How does a nanobody hold a surface that mixes charged and greasy helical side chains, a strand with backbone groups to satisfy, and a hydrophobic loop near the end of the chain? That is the problem posed by this site on a bacterial spermine/spermidine acetyltransferase. All structures and outcomes here are computed predictions, untested by experiment.

Target: MYKYREATENDFNEICSLIKSREEMFLVYPKGNYPLTVAQITELSKERMELTVAVDEFGIVGFANIYDYNENEYVFIGNVIIEKQYRGKGLGKEIVSYMLEKAFVKYGLCEVRISVFSENIPALLLYSNFGFTPYALEERKNHEGRRVALIHMKMENNRLKGILLASRKK

Starting nanobody: QVQLQESGGGLVQAGGSLRLSCAASGYTSNIFTMGWYRQAPGKEREFVAAIFYAGTIEYADSVKGRFTISRDNAKNTVYLQMNSLKPEDTAVYYCAAIVTGGSLSEYWGQGTQVTVSS

Computed backbone of the complex, before any changes:
């Protein structure tokens, strides 16, 4: 069972070690430069919210955050990183669930967004199976200069509010 | 699809306790949230408590400190421990689940009656 908590500066070296290649860096933090450094995470921490680590008995095994907060409307989940040997074991579903709960419950938002590159098939399938649906695409170049799609996906809070918060709307 | 079965309702004196259970069966792997709502005669259904997949818990203000939601993931079962019961807690209590996968779906149990006598 994984534990989730807010990241602190003492965690940044471990978070950096989660990304093992230029290819992985592109998929999860394309605006940064491989290798991921404490300086880069420090700058990220000034722009992002809810920096979150997943932890087990061996240390930090996952990371995510939220960004592009639009009060009372939406937020993005970003930089979803899973330690390589923990992939395919349900941690991705847990991290995304944890971040969704923050957005929907703590922040009371109407929708949550997430962006994924067309080459990241495991993440695309995870988000689609979770219930995210595409709403836009943008062209990008990957780390090899090839054309890829950045797929913007969303999940709306209307049904969750109907069951949990009664959508206490006015 | 998911089926929900409540149990544990009944008659209890004010100040007493009851524990409700809701067992989920069917395609339970995509359950995102399970929780409890209640409906008293002549009133609208209102939220009581919920537990999310990742463990976040929410309570209605009217039950905070008196009710506790918990779950057993191995049994796909959630529990509502209701302590310090009051006559105004009298209602039919419904278990509900939100399921992901494709589109969000709501599933509801048939309800269990809780009656608190003074």
């Amino acid at each position: 069972m994984y534990k989730y908590r807010e990241a602190t500066e003492n965690d940044f070296n471990e978070i950096c070690s989660l990304i093992k290649s230029r290819e992985e860096m592109f998929l999860v933090y394309p605006k940064g430069n491989y290798p991921l450094t404490v300086a880069q995470i420090t700058e990220l921490s000034k722009e992002r919210m809810e920096l979150t680590v997943a932890v087990d008995e061996f240390g930090i095994v996952g990371f995510a955050n939220i960004y592009d907060y639009n009060e009372n409307e939406y937020v993005f989940i970003g930089n979803v990183i899973i330690e390589k040997q923990y992939r395919g074991k349900g941690l991705g579903k847990e991290i995304v669930s944890y971040m969704l709960e923050k957005a929907f419950v703590k922040y009371g938002l109407c929708e949550v967004r997430i962006s994924v590159f067309s080459e990241n098939i495991p993440a695309l399938l995870l988000y689609s199976n979770f219930g995210f649906t595409p709403y836009a695409l943008e062209e990008r170049k990957n780390h090899e200069g090839r054309r890829v799609a950045l797929i913007h996906m969303k999940m709306e809070n209307n049904r969750l509010k109907g069951i949990l918060l009664a959508s206490r709307k006015k | 699809q998911v089926q929900l079965q409540e149990s544990g309702g009944g008659l209890v004196q004010a100040g007493g306790s009851l524990r409700l259970s809701c067992a989920a069966s069917g395609y339970t792997s995509n359950i995102f949230t399970m929780g409890w709502y209640r409906q008293a005669p002549g009133k609208e259904r209102e939220f009581v408590a919920a537990i999310f997949y990742a463990g976040t818990i929410e309570y209605a203000d009217s039950v905070k400190g008196r009710f506790t939601i918990s779950r057993d993931n191995a049994k796909n079962t959630v529990y509502l421990q209701m302590n310090s019961l009051k006559p105004e807690d009298t209602a039919v209590y419904y278990c509900a689940a939100i399921v992901t996968g494709g589109s969000l779906s709501e599933y509801w149990g048939q309800g269990t009656q809780v009656t608190v006598s003074s």

Numbering is sequential along each chain, not by an antibody scheme. Initially, the binder's CDR1 and CDR2 meet the target helix around Lys93 to Val105, while its framework and CDR3 cover the target loop around Leu160 to Leu164. Each design is compared with the baseline, the best so far.

The first design, S29N/F52I/Y53W/A54G, is a poorer predicted binder. In the baseline, binder Phe52 lies against target Glu101, Val105, Leu160 and Leu164, and binder Tyr53 against Lys93, Glu94 and Ser97. Reshaping both may spoil that fit, but the variant has no reliable placement to inspect.

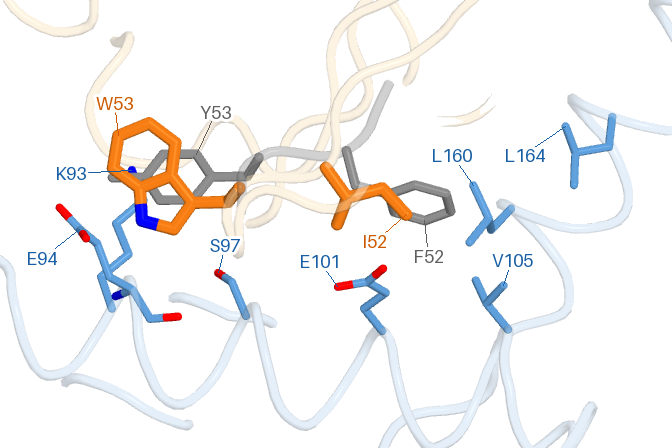
Y53W and F52I near target Lys93, Ser97, Glu101 and Leu164, with old side chains gray, new ones orange and target residues blue. These views use one predicted model apiece and draw its polar contacts as dashes; a bond that most other predictions lack is treated as absent in the text.

T56N/I98L/T100L/G101R leaves predicted affinity about the same. The binder docks differently: Asn56 rests on target Tyr98 instead of hydrogen bonding to Glu101, Leu98 finds target Val105, and Leu100 finds Met155. Binder Arg101 loses the glycine's backbone bond to target Asn129. New packing may offset the lost bonds, and the baseline stays.

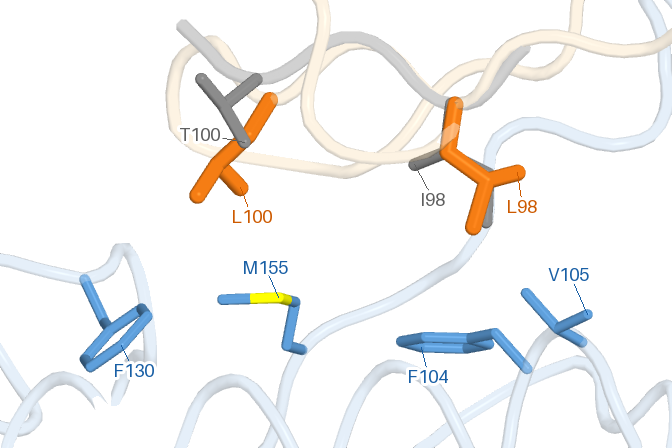
I98L and T100L with target Phe104, Val105, Phe130 and Met155, the old binder overlaid on the new pose.

With G55K/A96L/G102L/E106Q, there is no clear computed change. All four binder positions start with only glancing contacts, and neither new leucine finds a lasting partner. Binder Gln106 gains packing on target Ile163, while binder Gly101 loses its bond to Asn129. These mutations are left behind.

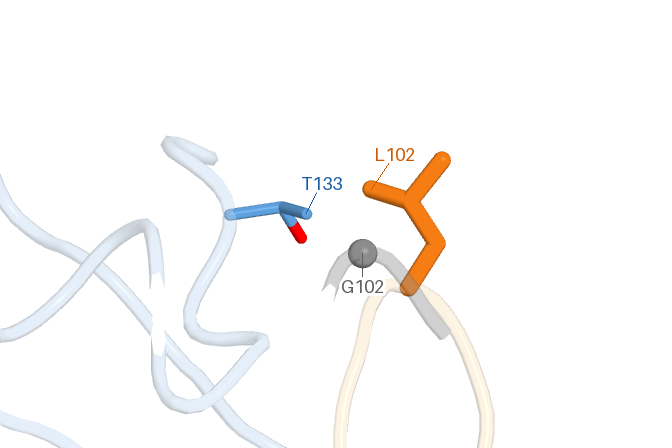
G102L beside target Thr133.

Y53D/A54R/G55H is expected to reduce affinity, and its position on the target is uncertain. Binder Tyr53 and Ala54 normally sit against the helix, with Ala54 at target Ser97 and Tyr98. Replacing a ring with a short acid and a methyl group with a long base plausibly disrupts that seat.

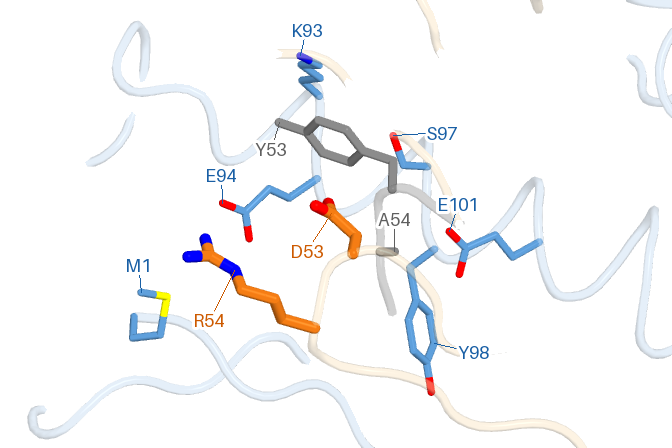
Y53D and A54R with target Lys93, Glu94, Ser97, Tyr98 and Glu101.

N30V/Y53K/G101N/S105K brings a predicted loss, with no dependable complex. Binder Asn30 and Ser105 only graze the target beforehand, so the likelier costs are losing the Tyr53 ring and disturbing Gly101, whose backbone bonds to target Asn129.

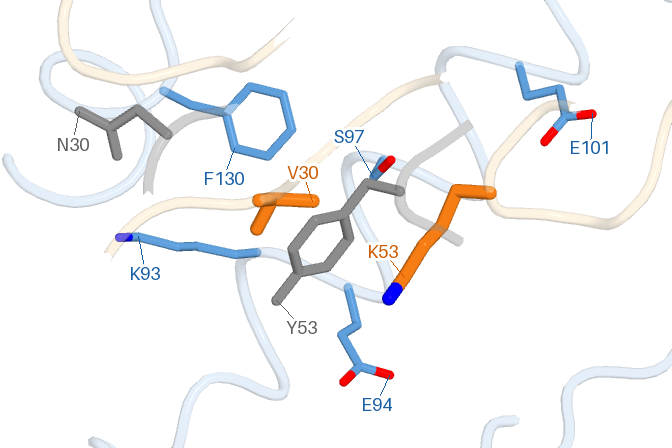
Y53K and N30V with target Lys93, Glu94, Ser97 and Phe130.

Y53R on its own is computed to be unfavorable. The binder no longer settles into a defined pose, and here one mutation is responsible. Although target Glu94 offers a potential salt bridge, Lys93 is also adjacent, and I infer that this spot prefers uncharged packing to a long cation.

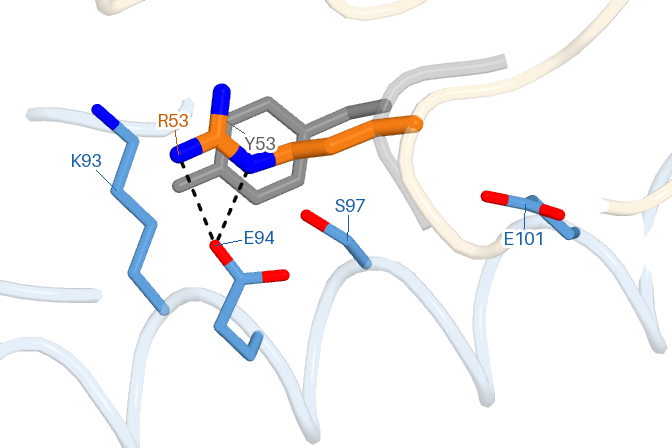
Y53R with target Lys93, Glu94, Ser97 and Glu101.

A54S gives a large predicted gain and becomes the baseline. Binder Ala54 bonds to target Glu101 through its backbone; Ser54 uses its side chain and still touches Tyr98. A small hydroxyl donor suits a carboxylate at close quarters.

The pose also shifts. Binder Asn30 now bonds to the backbone of target Asn129, Thr100 reaches Met155, and Gly102 pairs backbone to backbone with Glu156. In exchange, binder Phe32 leaves target Leu160, Phe47 leaves Leu164, and Thr56 loses its backbone bond to Glu101. The benefit probably reflects this whole reseating.

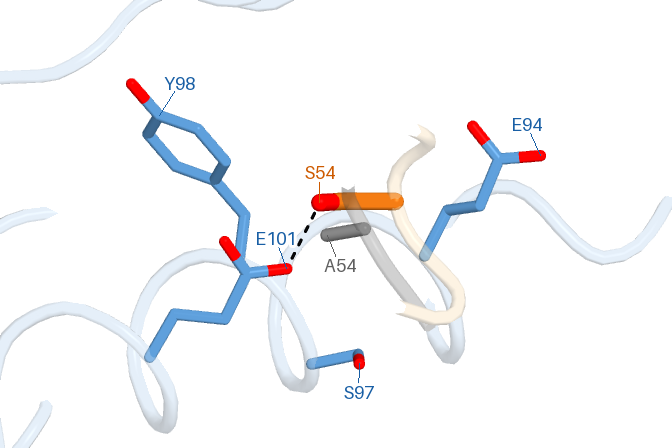
A54S with target Glu94, Ser97, Tyr98 and Glu101.

T56I/S103I/S105D is a much poorer predicted binder, lacking a credible docking arrangement. Isoleucine cannot reproduce the hydrogen bond from binder Thr56 to target Glu101, and it replaces the small, polar binder Ser103 beside target Glu156. Either could contribute, as could the added acid.

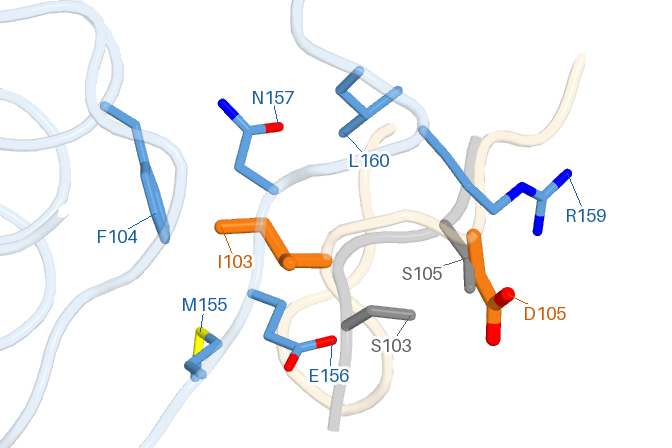
S103I and S105D near target Glu156, Arg159 and Leu160, overlaid on the earlier pose.

F32W/E58N/S103K is expected to enhance affinity, and all three mutations carry forward. Binder Trp32 keeps the phenylalanine's contacts with target Ser97, Leu100 and Glu101, extends to Phe104 and Leu164, and hydrogen bonds to Ser97. An indole supplies both more surface and an NH donor, which suits this mixed patch. Binder Lys103 touches target Asn158 as well as Glu156, while Asn58 stays peripheral. Tryptophan is the tempting explanation, but it is not tested alone.

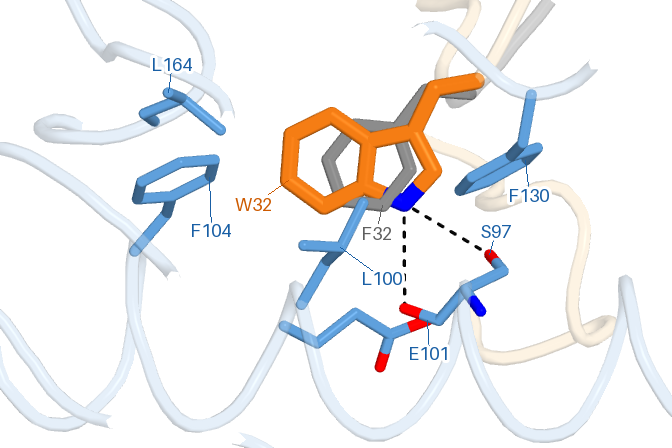
F32W with target Ser97, Leu100, Glu101, Phe104 and Leu164.

A large predicted loss follows F52V/T56K/G101S/S105Y, and the model cannot place the variant with confidence. Binder Phe52 covers target Glu101 and Val105, which valine may be too short to do. Lysine complements Glu101 in charge, but may not reproduce the short-range bond from binder Thr56.

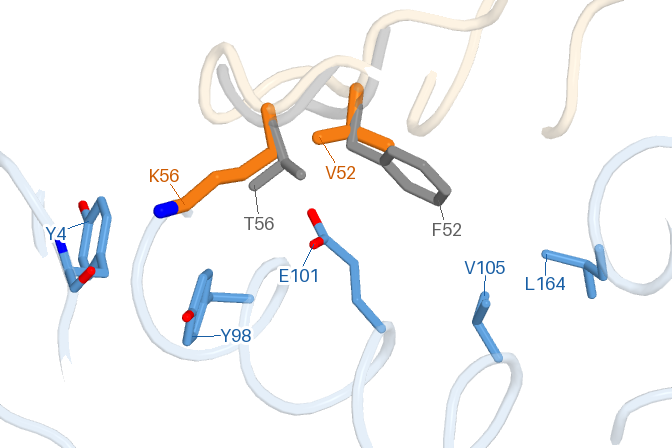
T56K and F52V near target Tyr98, Glu101 and Val105, overlaid on the earlier pose.

N30G/Y53I/L104Y is computed to be strongly unfavorable, leaving the binding mode unresolved. Binder Leu104 nestles among target Phe104, Met155, Asn157 and Leu160, where tyrosine may be too large. Glycine also removes the binder side chain that bonds to target Asn129, and the binder's Tyr53 packing changes too, so the cause is unassigned.

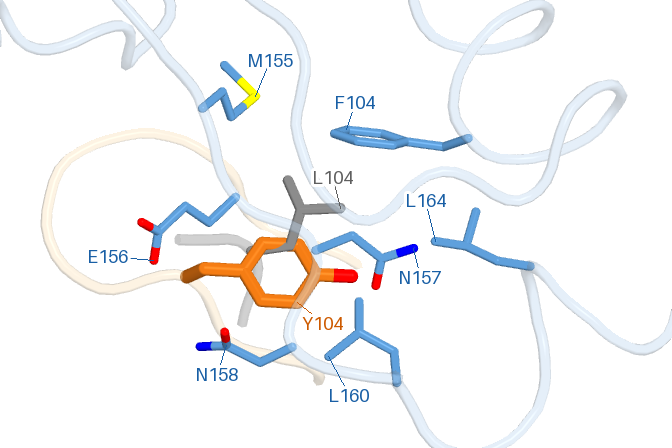
L104Y near target Phe104, Met155, Asn157 and Leu160, overlaid on the earlier pose.

N30D/F52H/G102D/L104V is expected to reduce affinity sharply, and no convincing complex forms. Binder Gly102 pairs with the backbones of target Gly131 and Glu156, so aspartate may add both crowding and repulsion. Valine may underfill the binder's Leu104 niche. At binder position 30, aspartate lacks the asparagine's amide donor, and histidine makes position 52 more polar.

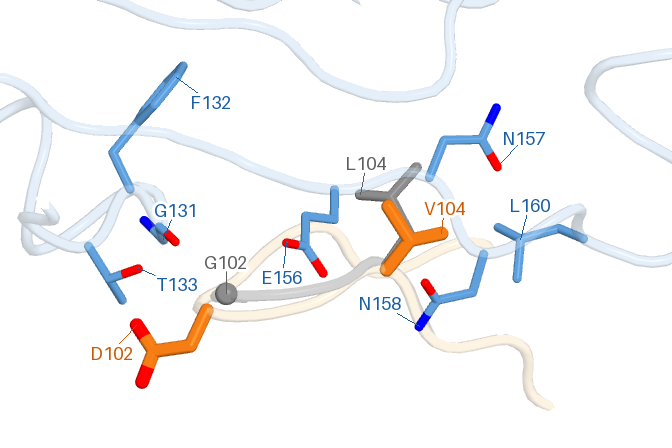
L104V and G102D near target Gly131, Glu156 and Leu160, overlaid on the earlier pose.

S29H/Y53A/A97T/E106L yields a far poorer predicted binder whose placement is unclear. By now binder Glu106 hydrogen bonds to the backbone of target Lys161 and Gly162, which a leucine side chain cannot do. Alanine also strips most of the helix-facing surface from binder position 53.

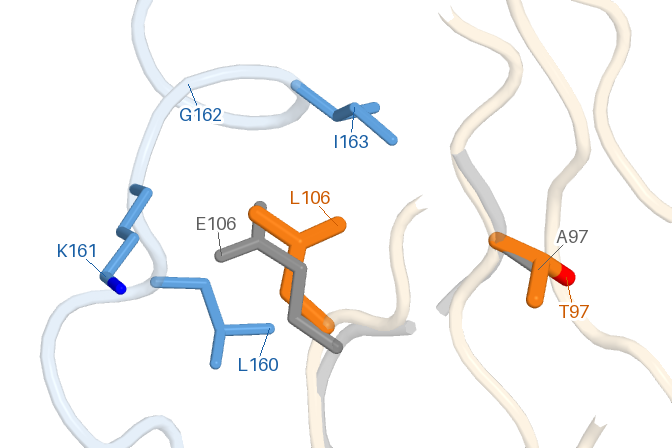
E106L and A97T near target Leu160, Lys161, Gly162 and Ile163, overlaid on the earlier pose.

S29D/T33G/Y53L/G101R is computed to be strongly favorable and becomes the baseline. Binder Leu53 keeps target Lys93 and Ser97 but trades Glu94 for Phe130, a good partner for an aliphatic side chain. Binder Asp29 retains the backbone bond to Lys93 and brings a complementary charge nearby, while Gly33 and Arg101 only brush the target.

Elsewhere, binder Asn30 gains a bond to the target's Phe130 backbone, Tyr37 switches a bond from Ile163 to Leu165, and Ala50 meets Leu165. Binder Phe52 loses target Val105, and Lys103 loses Asn158. Removing the binder's Thr33 side chain may make room for Leu165, though no mutation can be credited individually.

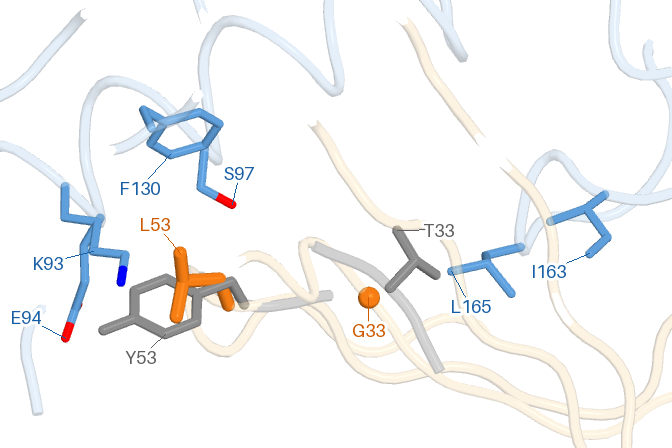
Y53L and T33G with target Lys93, Ser97, Phe130 and Leu165.

For F52R/S54Y/G102S, the predicted loss is large and the pose indeterminate. Arginine replaces the binder ring lying on target Glu101 and Leu165. Tyrosine probably cannot fit where binder Ser54 bonds to Ser97 and Glu101, and serine adds bulk where binder Gly102 meets the target backbone.

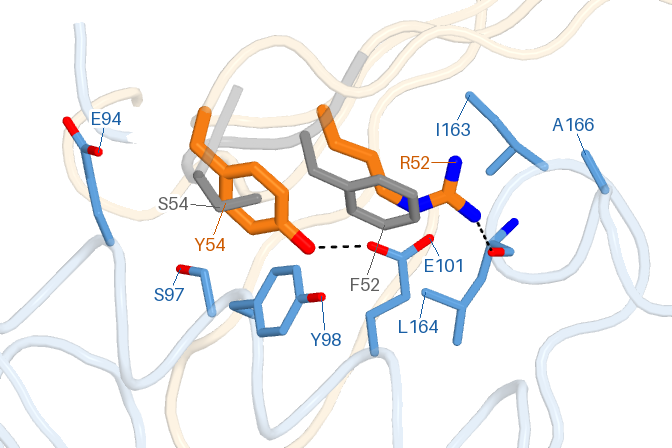
S54Y and F52R with target Ser97, Tyr98, Glu101 and Leu164.

The best design overall is S29D/F32W/T33G/Y53L/A54S/E58N/G101R/S103K, a far better predicted binder than the start, with a confidently modelled interface.

Final nanobody: QVQLQESGGGLVQAGGSLRLSCAASGYTDNIWGMGWYRQAPGKEREFVAAIFLSGTINYADSVKGRFTISRDNAKNTVYLQMNSLKPEDTAVYYCAAIVTRGKLSEYWGQGTQVTVSS

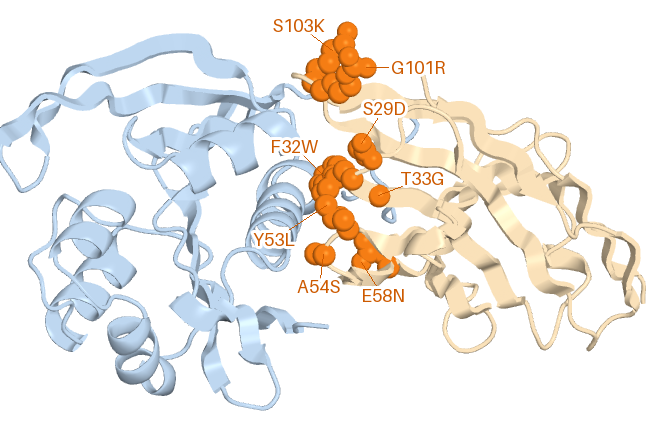
The final complex, target pale blue and binder pale orange, with side chains that differ from the start as orange spheres.

Against the target helix, the predictions favor small hydroxyl donors at binder positions 54 and 56 for Glu101, with Ser54 the only gain traced to a single mutation. They favor tryptophan at binder position 32 across target Ser97, Leu100 and Phe104, phenylalanine at 52, and an uncharged packing residue at 53, leucine in the best design.

Along the target's backbone, they favor binder Asn30 bonding to Asn129 and Phe130, Gly102 pairing with Gly131 and Glu156, and Leu104 pairing with Glu156 while packing against Met155 and Leu160. The target's Ile163 to Leu165 stretch is best met with hydrophobic cover from binder Phe47, Ala50 and Ile98, plus hydrogen bonds from Tyr37 and Asn58.

Avoid arginine at binder position 53. More tentatively, since these mutations come in groups, avoid other charges there, bulk at 54, side chains at 102 once it pairs with the target strand, and replacements for Phe52 or Leu104.